User: The target is the prophage CP4-57 regulatory, AlpA-like protein from Pseudomonas.

Target sequence: MHLDTQKTLIRQSSLIEHLDLSRSGLDKLRKKDATFPKPIKDGPHRQATNFYVVAEVEAWIQAQIEKRDNA

Starting nanobody sequence: EVQLVESGGGVVQPGGSLRLSCAASGFVRLISIDYWYRQAAGIERELIARIHALGGTNYVDSVKGRFTISRDNSENTMYLQMNSLRAEDTGLYYCAKTIPDFERDEVTIWGQGTLVTVSS

Folding the sequences together gives this model.
């Protein structure tokens, strides 16, 4: 196994908890905001194994803060 | 590594107010859940408030309407505004932060606590 992907990942269930969203809330956010990061499936075995790159989510959060502060 | 330091505890009369601060140092994640816990003598530490990455908040019933958790990401500092303090609010107040971790999936970091005493 190659370790080229050394980025920190977060499971979708944990991300939902951190963002204070429901599963349906996350689904709506992903459809509504094209800039929200896309999930990664880690292997072929599990549909429920969606992960997100932490750095990508944090960049999105920072962008939301800047939009609020510049509005 | 991330370290958390609480401040703002002290002695106050019933009905008074205090504002606690929790300053984070080191590398700080925006994806975090931040918490305030308290521990009275002889009792297990209890969660009293939390704030999520996008600002959603939750409180236990005993502090709703009296305590407000907030966060200033530019200062890497979280706050607990405590109003209408009662004798039962006396205790050691801890902040905590849960963040993603590559090796452990998540880790929780704790401060050392700040003492709040509500005495008549």
């Amino acid at each position: 196994m190659h370790l080229d992907t050394q980025k920190t990942l977060i499971r979708q269930s944990s991300l939902i908890e951190h963002l204070d969203l429901s599963r349906s809330g996350l689904d709506k956010l992903r459809k509504k905001d094209a800039t929200f990061p896309k999930p990664i499936k880690d292997g072929p075995h599990r549909q429920a194994t969606n992960f997100y790159v932490v750095a990508e989510v944090e960049a999105w959060i920072q962008a939301q803060i800047e939009k609020r502060d510049n509005a | 590594e991330v370290q958390l330091v609480e401040s703002g505890g002290g002695v106050v009369q019933p009905g008074g107010s205090l504002r606690l601060s929790c300053a984070a140092s080191g590398f700080v994640r925006l994806i975090s859940i931040d918490y305030w816990y308290r521990q009275a003598a002889g009792i297990e530490r209890e969660l009293i408030a939390r704030i999520h990455a996008l600002g959603g908040t939750n409180y236990v019933d005993s502090v709703k309407g009296r305590f407000t958790i907030s966060r200033d990401n530019s200062e890497n500092t979280m706050y607990l505004q405590m109003n209408s303090l009662r004798a039962e609010d006396t205790g050691l107040y801890y902040c905590a932060k849960t963040i993603p971790d590559f090796e452990r999936d998540e880790v929780t970091i704790w401060g050392q606590g700040t003492l709040v005493t509500v005495s008549s």

Advisor: All structures and binding outcomes discussed here are computed predictions, not measurements.

User: With residues numbered sequentially along each chain, the first round swaps Ile31Leu in the binder's CDR1. What happens?

Advisor: The modelled interaction gets stronger, and this variant becomes the parent, the design on which further swaps are made. Ile31 rests against the target's His18, Val54, Val57 and Glu58. Leucine keeps those contacts and the backbone hydrogen bond to Glu58, and also reaches target Ile10 and Leu15. It is the same size but branches farther from the backbone, which probably suits this largely hydrophobic pocket. Elsewhere, binder Arg104 gains a salt bridge to target Asp42.

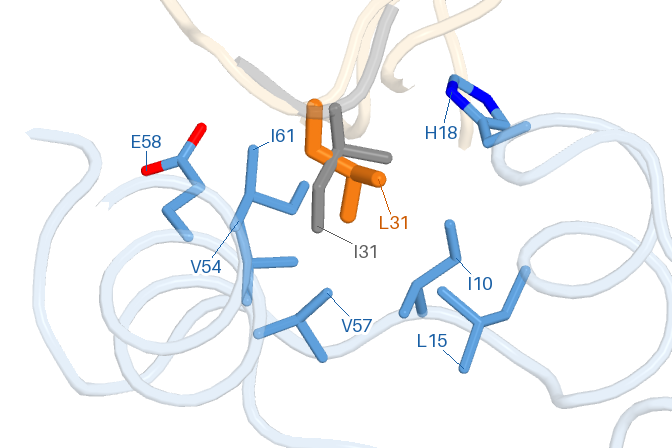
Ile31Leu, with the old side chain in gray, the new one in orange, and target residues including Ile10, Leu15, His18 and Glu58 in blue. Here and below, any dashes link polar atoms that lie close in one sampled model; some don't hold up in repeat predictions, and the text doesn't count them.

User: What about Glu106Thr in CDR3?

Advisor: It ranks higher and is carried forward. Glu106 hydrogen-bonds to target Ser14 and His18, whereas threonine only grazes them and Ile10. Nearby, binder Thr98 gains a backbone hydrogen bond to His18, and binder Asp105 settles against target Arg11 and bonds to its backbone. The shorter side chain may let the loop sit better, outweighing the loss of binder Arg50's salt bridge to target Glu17 and of packing by binder Pro100 and Arg104 on target Ile10 and Leu9, respectively.

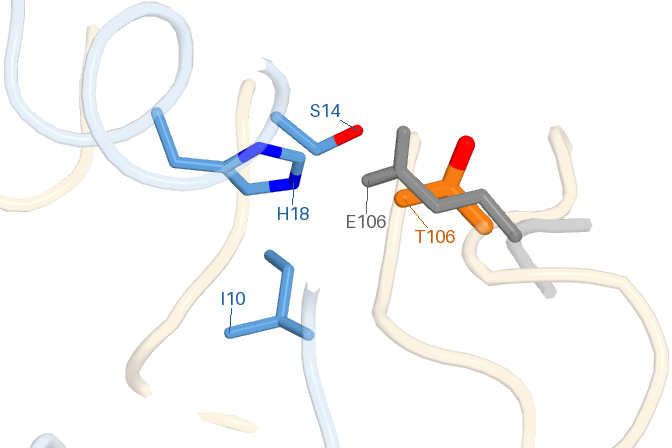
Glu106Thr beside target Ile10, Ser14 and His18.

User: How does Ile33Tyr in CDR1 fare?

Advisor: It is expected to be a far weaker binder, so the parent stays. Ile33 lies against target Glu17 and His18. With tyrosine, the binder cannot be placed reliably on the target, leaving no new contacts to interpret. The ring may be too large for the space.

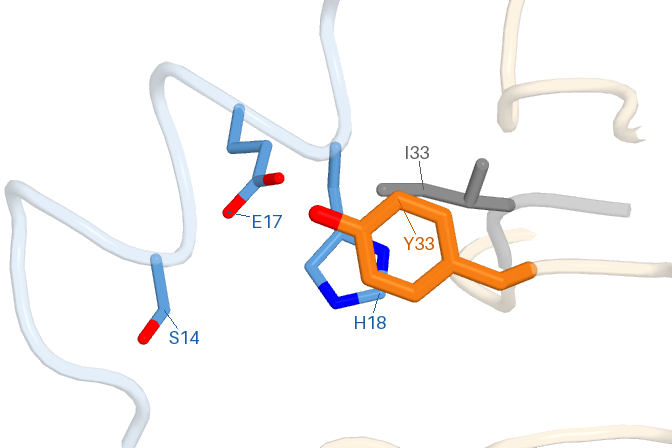
Ile33Tyr with target Ser14, Glu17 and His18.

User: And Asp105Pro in CDR3?

Advisor: This ranks far lower and is dropped. Asp105 meets target Arg11 through a salt bridge, packing and a hydrogen bond to its backbone, and also bonds to target Ser14. Proline keeps no lasting contact. It lacks the carboxylate that suits this polar, positively charged spot, and its ring may also distort the loop.

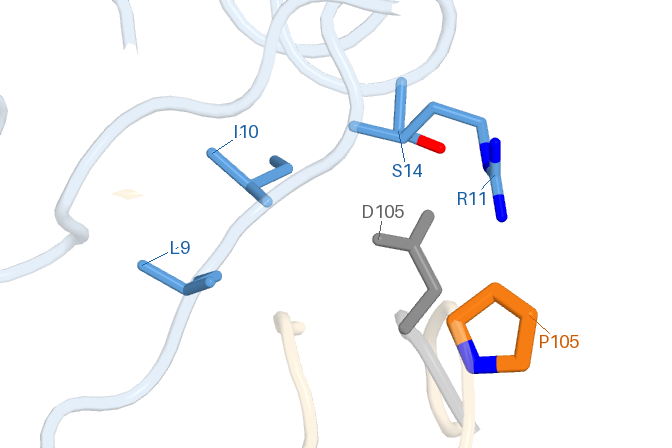
Asp105Pro with target Leu9, Ile10, Arg11 and Ser14.

User: What does Ile33Asn do?

Advisor: The modelled interaction gets weaker, so isoleucine remains. Asparagine still leans on target His18 and replaces the packing against Glu17 with a hydrogen bond. That bond apparently does not repay the loss of isoleucine's nonpolar surface.

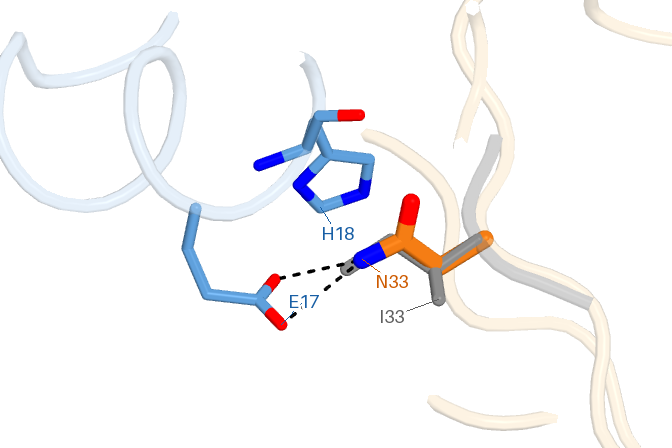
Ile33Asn next to target Glu17 and His18.

User: What comes of Thr57Tyr in CDR2?

Advisor: The ranking is about the same, and the parent is kept. Neither threonine nor tyrosine at this binder position holds a contact with the target, so the added ring seems to have nothing to engage.

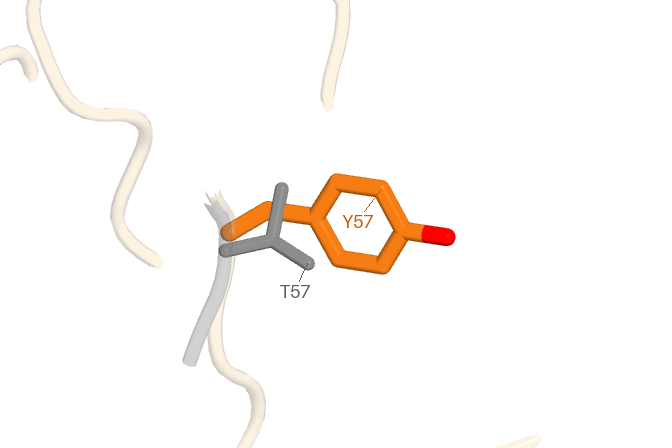
Thr57Tyr, with no target residue near enough to draw.

User: This round tries Leu31Ile. How does it compare?

Advisor: It ranks lower, and Leu31 stays. Isoleucine preserves the backbone hydrogen bond to target Glu58 but gives up Ile10, Leu15 and Ile61, all of which leucine touches in the current parent. This agrees with the first round and suggests that shape matters in the pocket, beyond hydrophobicity alone.

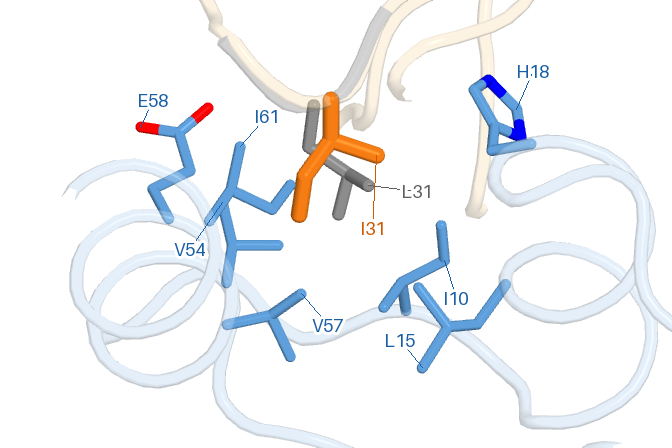
Leu31Ile among target Ile10, Leu15, His18, Val54, Val57, Glu58 and Ile61.

User: And Ile33Thr?

Advisor: A much weaker binder is expected, and the swap is set aside. Threonine trades the packing against target Glu17 and His18 for hydrogen bonds to His18. Meanwhile, binder Thr98 loses its backbone hydrogen bond to His18 and simply rests against it. As with asparagine, polar bonds seem a poor substitute for isoleucine's fit, and the disturbance at Thr98 may add to the cost.

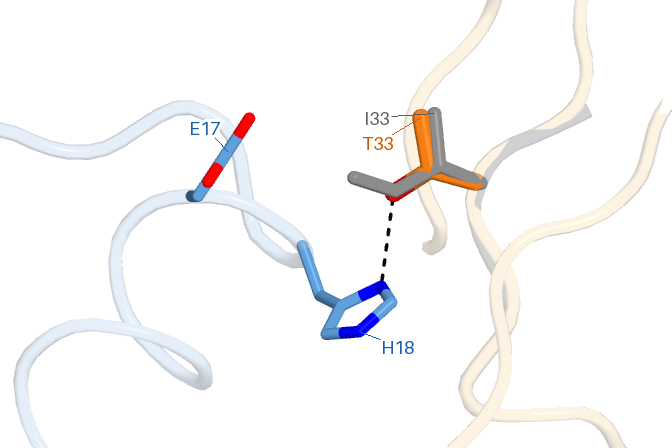
Ile33Thr beside target Glu17 and His18.

User: What happens with Arg29Asn in CDR1?

Advisor: Predicted binding is essentially unchanged, so the parent stands. Arg29 lies against target Val54 and Glu58 and forms a salt bridge with the latter. Asparagine offers only a hydrogen bond to Glu58, which suggests that the charge pairing adds little.

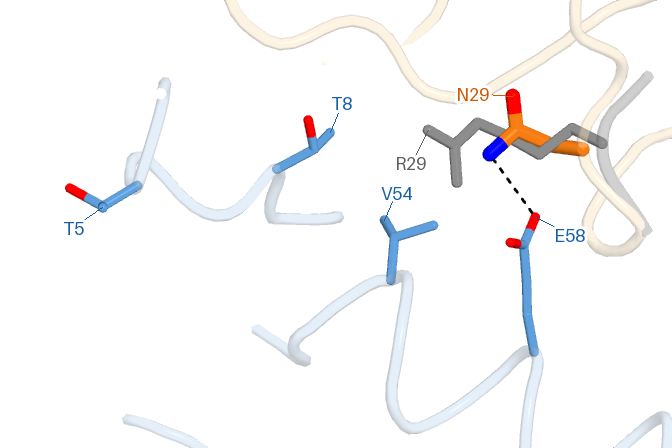
Arg29Asn with target Thr5, Thr8, Val54 and Glu58.

User: How about Arg29Lys?

Advisor: It ranks about level with the parent and is not adopted. Lysine touches target Glu58 but, despite its positive charge, forms no salt bridge, and the Val54 contact goes too. Neither loss appears costly.

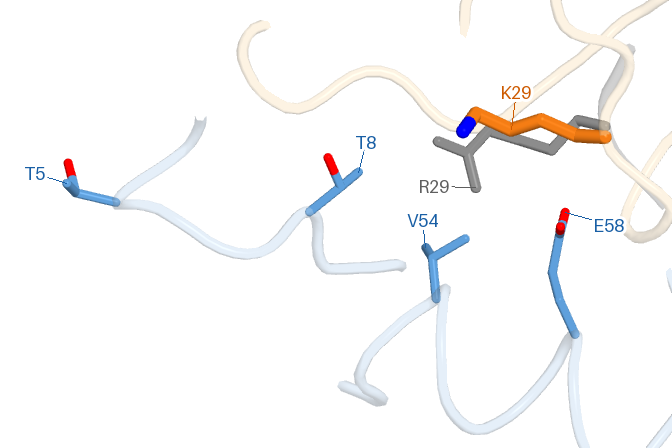
Arg29Lys near target Thr5, Thr8, Val54 and Glu58.

User: What does Ile99Tyr in CDR3 bring?

Advisor: The modelled interaction holds about steady, and Ile99 is retained. Both side chains only brush target His18. Elsewhere, binder Arg29 gains a hydrogen bond to target Thr8 while losing its packing against Glu58, and binder Pro100 picks up target Ile10. These shifts have no clear net effect.

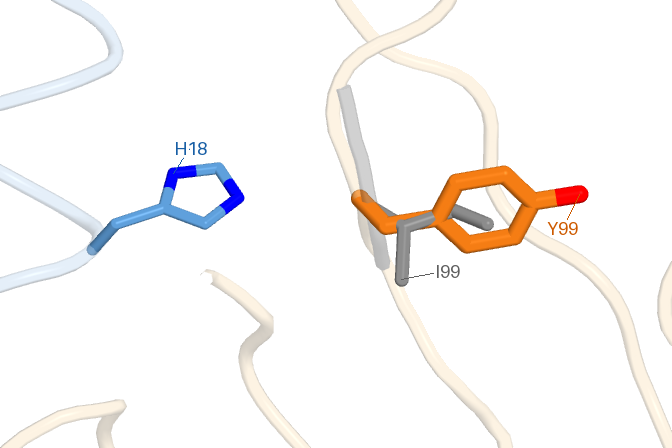
Ile99Tyr with target His18.

User: How does Ala53Leu in CDR2 turn out?

Advisor: The modelled interaction gets much weaker, so alanine stays. The backbone of Ala53 hydrogen-bonds to the backbone of target His18. Leucine loses that bond and presses against target Ile61, while binder Leu31 loses Ile61 and binder Leu54 loses both Trp60 and Ile61. The larger side chain probably crowds its neighbours off the target, and a new hydrogen bond from binder His52 to the backbone of target Glu17 does not make up for it.

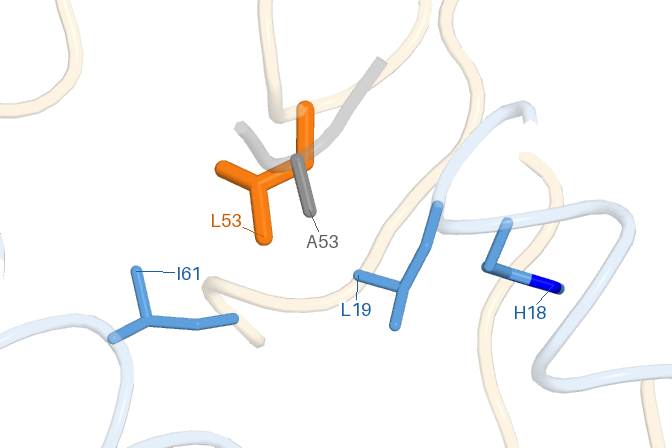
Ala53Leu with target His18, Leu19 and Ile61.

User: And Leu30Pro in CDR1?

Advisor: The variant ranks lower and is left behind. Leu30 nestles against target Glu58, Ile61 and Gln62, and its backbone hydrogen-bonds to Glu58. Proline retains only the packing against Glu58. It has no backbone amide hydrogen to donate and less reach than leucine, which likely accounts for the losses.

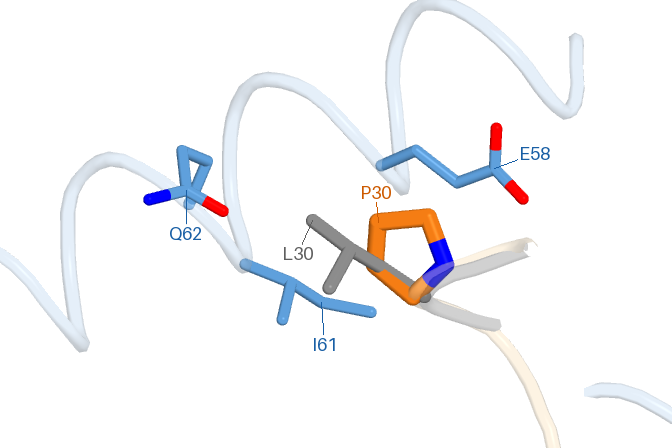
Leu30Pro beside target Glu58, Ile61 and Gln62.

User: What is the result of Arg29Ala?

Advisor: There is no real change in rank, and the parent carries on. Alanine gives up the salt bridge and the packing, and scarcely reaches target Glu58. Since most of the side chain can go without penalty, arginine seems to contribute little overall.

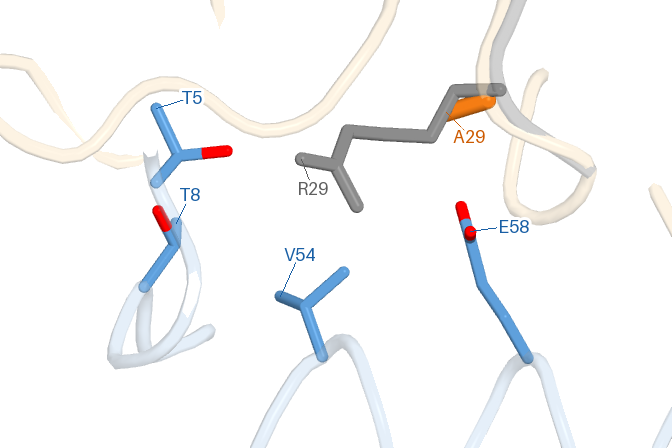
Arg29Ala with target Thr5, Thr8, Val54 and Glu58.

User: What about Thr57Ile?

Advisor: It is expected to bind about as well as the parent, which is kept. Like threonine and tyrosine, isoleucine makes no persistent contact with the target, consistent with a position outside the interface.

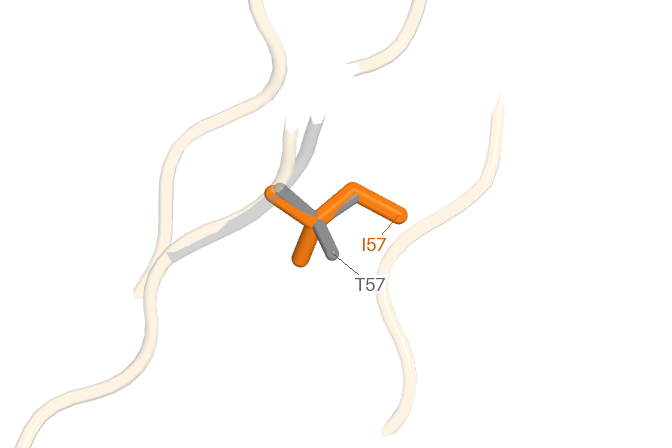
Thr57Ile, with no target residue close enough to be shown.

User: How does Pro100Ser in CDR3 do?

Advisor: It ranks far below the parent, so proline remains. Pro100 sits against target Val54, whereas serine contacts Ile10 instead. Binder Thr98 also loses its backbone hydrogen bond to target His18, and binder Asp105 loses its packing against target Arg11 and its bond to that residue's backbone. Proline's rigidity probably holds CDR3 in a shape that supports these contacts.

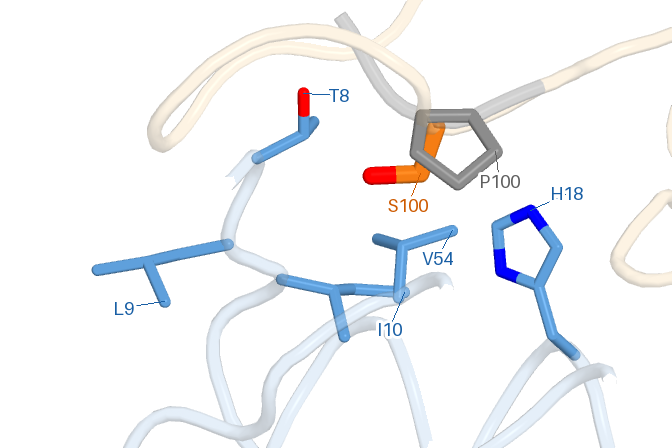
Pro100Ser among target Thr8, Leu9, Ile10, His18 and Val54.

User: And Ala53Phe?

Advisor: This is expected to be a far weaker binder and is discarded. Alanine allows a close backbone pairing with target His18, but with phenylalanine no dependable arrangement of the complex emerges. Taken with Ala53Leu, this suggests there is little room for bulk here.

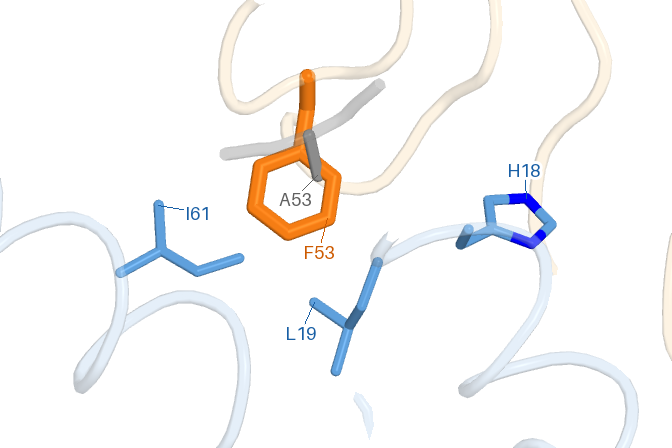
Ala53Phe with target His18, Leu19 and Ile61.

User: What happens with Arg29Tyr?

Advisor: The modelled interaction gets stronger, making this the new parent. Tyrosine gives up the salt bridge but keeps the packing against both target Val54 and Glu58, which asparagine, lysine and alanine do not. Its rigid ring may cover that surface better than flexible arginine. Elsewhere, binder Phe102 gains contact with target Gln6, and binder Leu31 stops packing against Glu58 while keeping its backbone bond there.

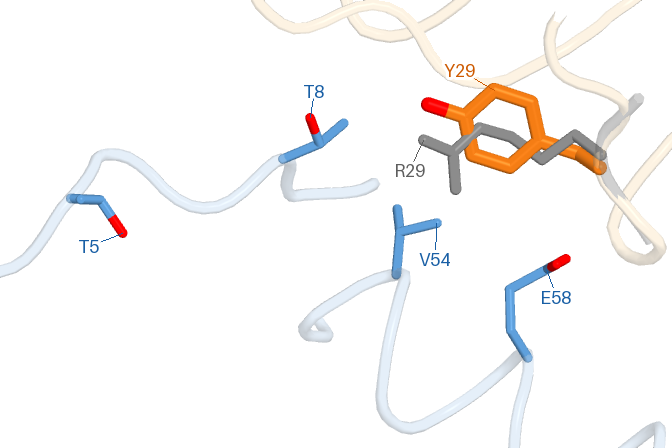
Arg29Tyr with target Thr5, Thr8, Val54 and Glu58.

User: Which design is best overall?

Advisor: The one carrying Ile31Leu, Glu106Thr and Arg29Tyr. It ranks far higher than the start, and its interface is predicted with confidence.

Final sequence: EVQLVESGGGVVQPGGSLRLSCAASGFVYLLSIDYWYRQAAGIERELIARIHALGGTNYVDSVKGRFTISRDNSENTMYLQMNSLRAEDTGLYYCAKTIPDFERDTVTIWGQGTLVTVSS

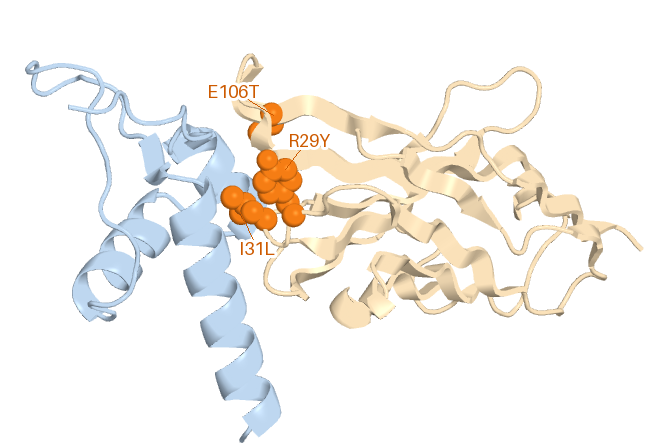
The whole final complex, with the target in pale blue, the binder in pale orange, and the side chains that differ from the start as orange spheres.

User: So what does this target want from a binder?

Advisor: The predictions favor closely fitted nonpolar side chains against the target's helices, supported by backbone hydrogen bonds. In CDR1, that means leucine at 31, reaching target Ile10 and Leu15, and leucine at 30, with both backbones bonding to target Glu58. Isoleucine is preferred at 33, against target Glu17 and His18. Position 29 is tolerant, with tyrosine the best of those tried and no evident need for a positive charge.

In CDR2, they favor a small residue at 53, pairing with the backbone of target His18 and leaving binder Leu54 room to meet target Leu19, Trp60 and Ile61. In CDR3, they favor proline at 100, aspartate at 105 facing target Arg11 and Ser14, and threonine over glutamate at 106. The swaps tried at binder positions 57 and 99 make little difference.

The predictions disfavor bulk at 53, tyrosine or small polar residues at 33, proline at 30 or 105, and serine at 100. They also argue against giving up well-fitted packing around target His18 just to add a hydrogen bond.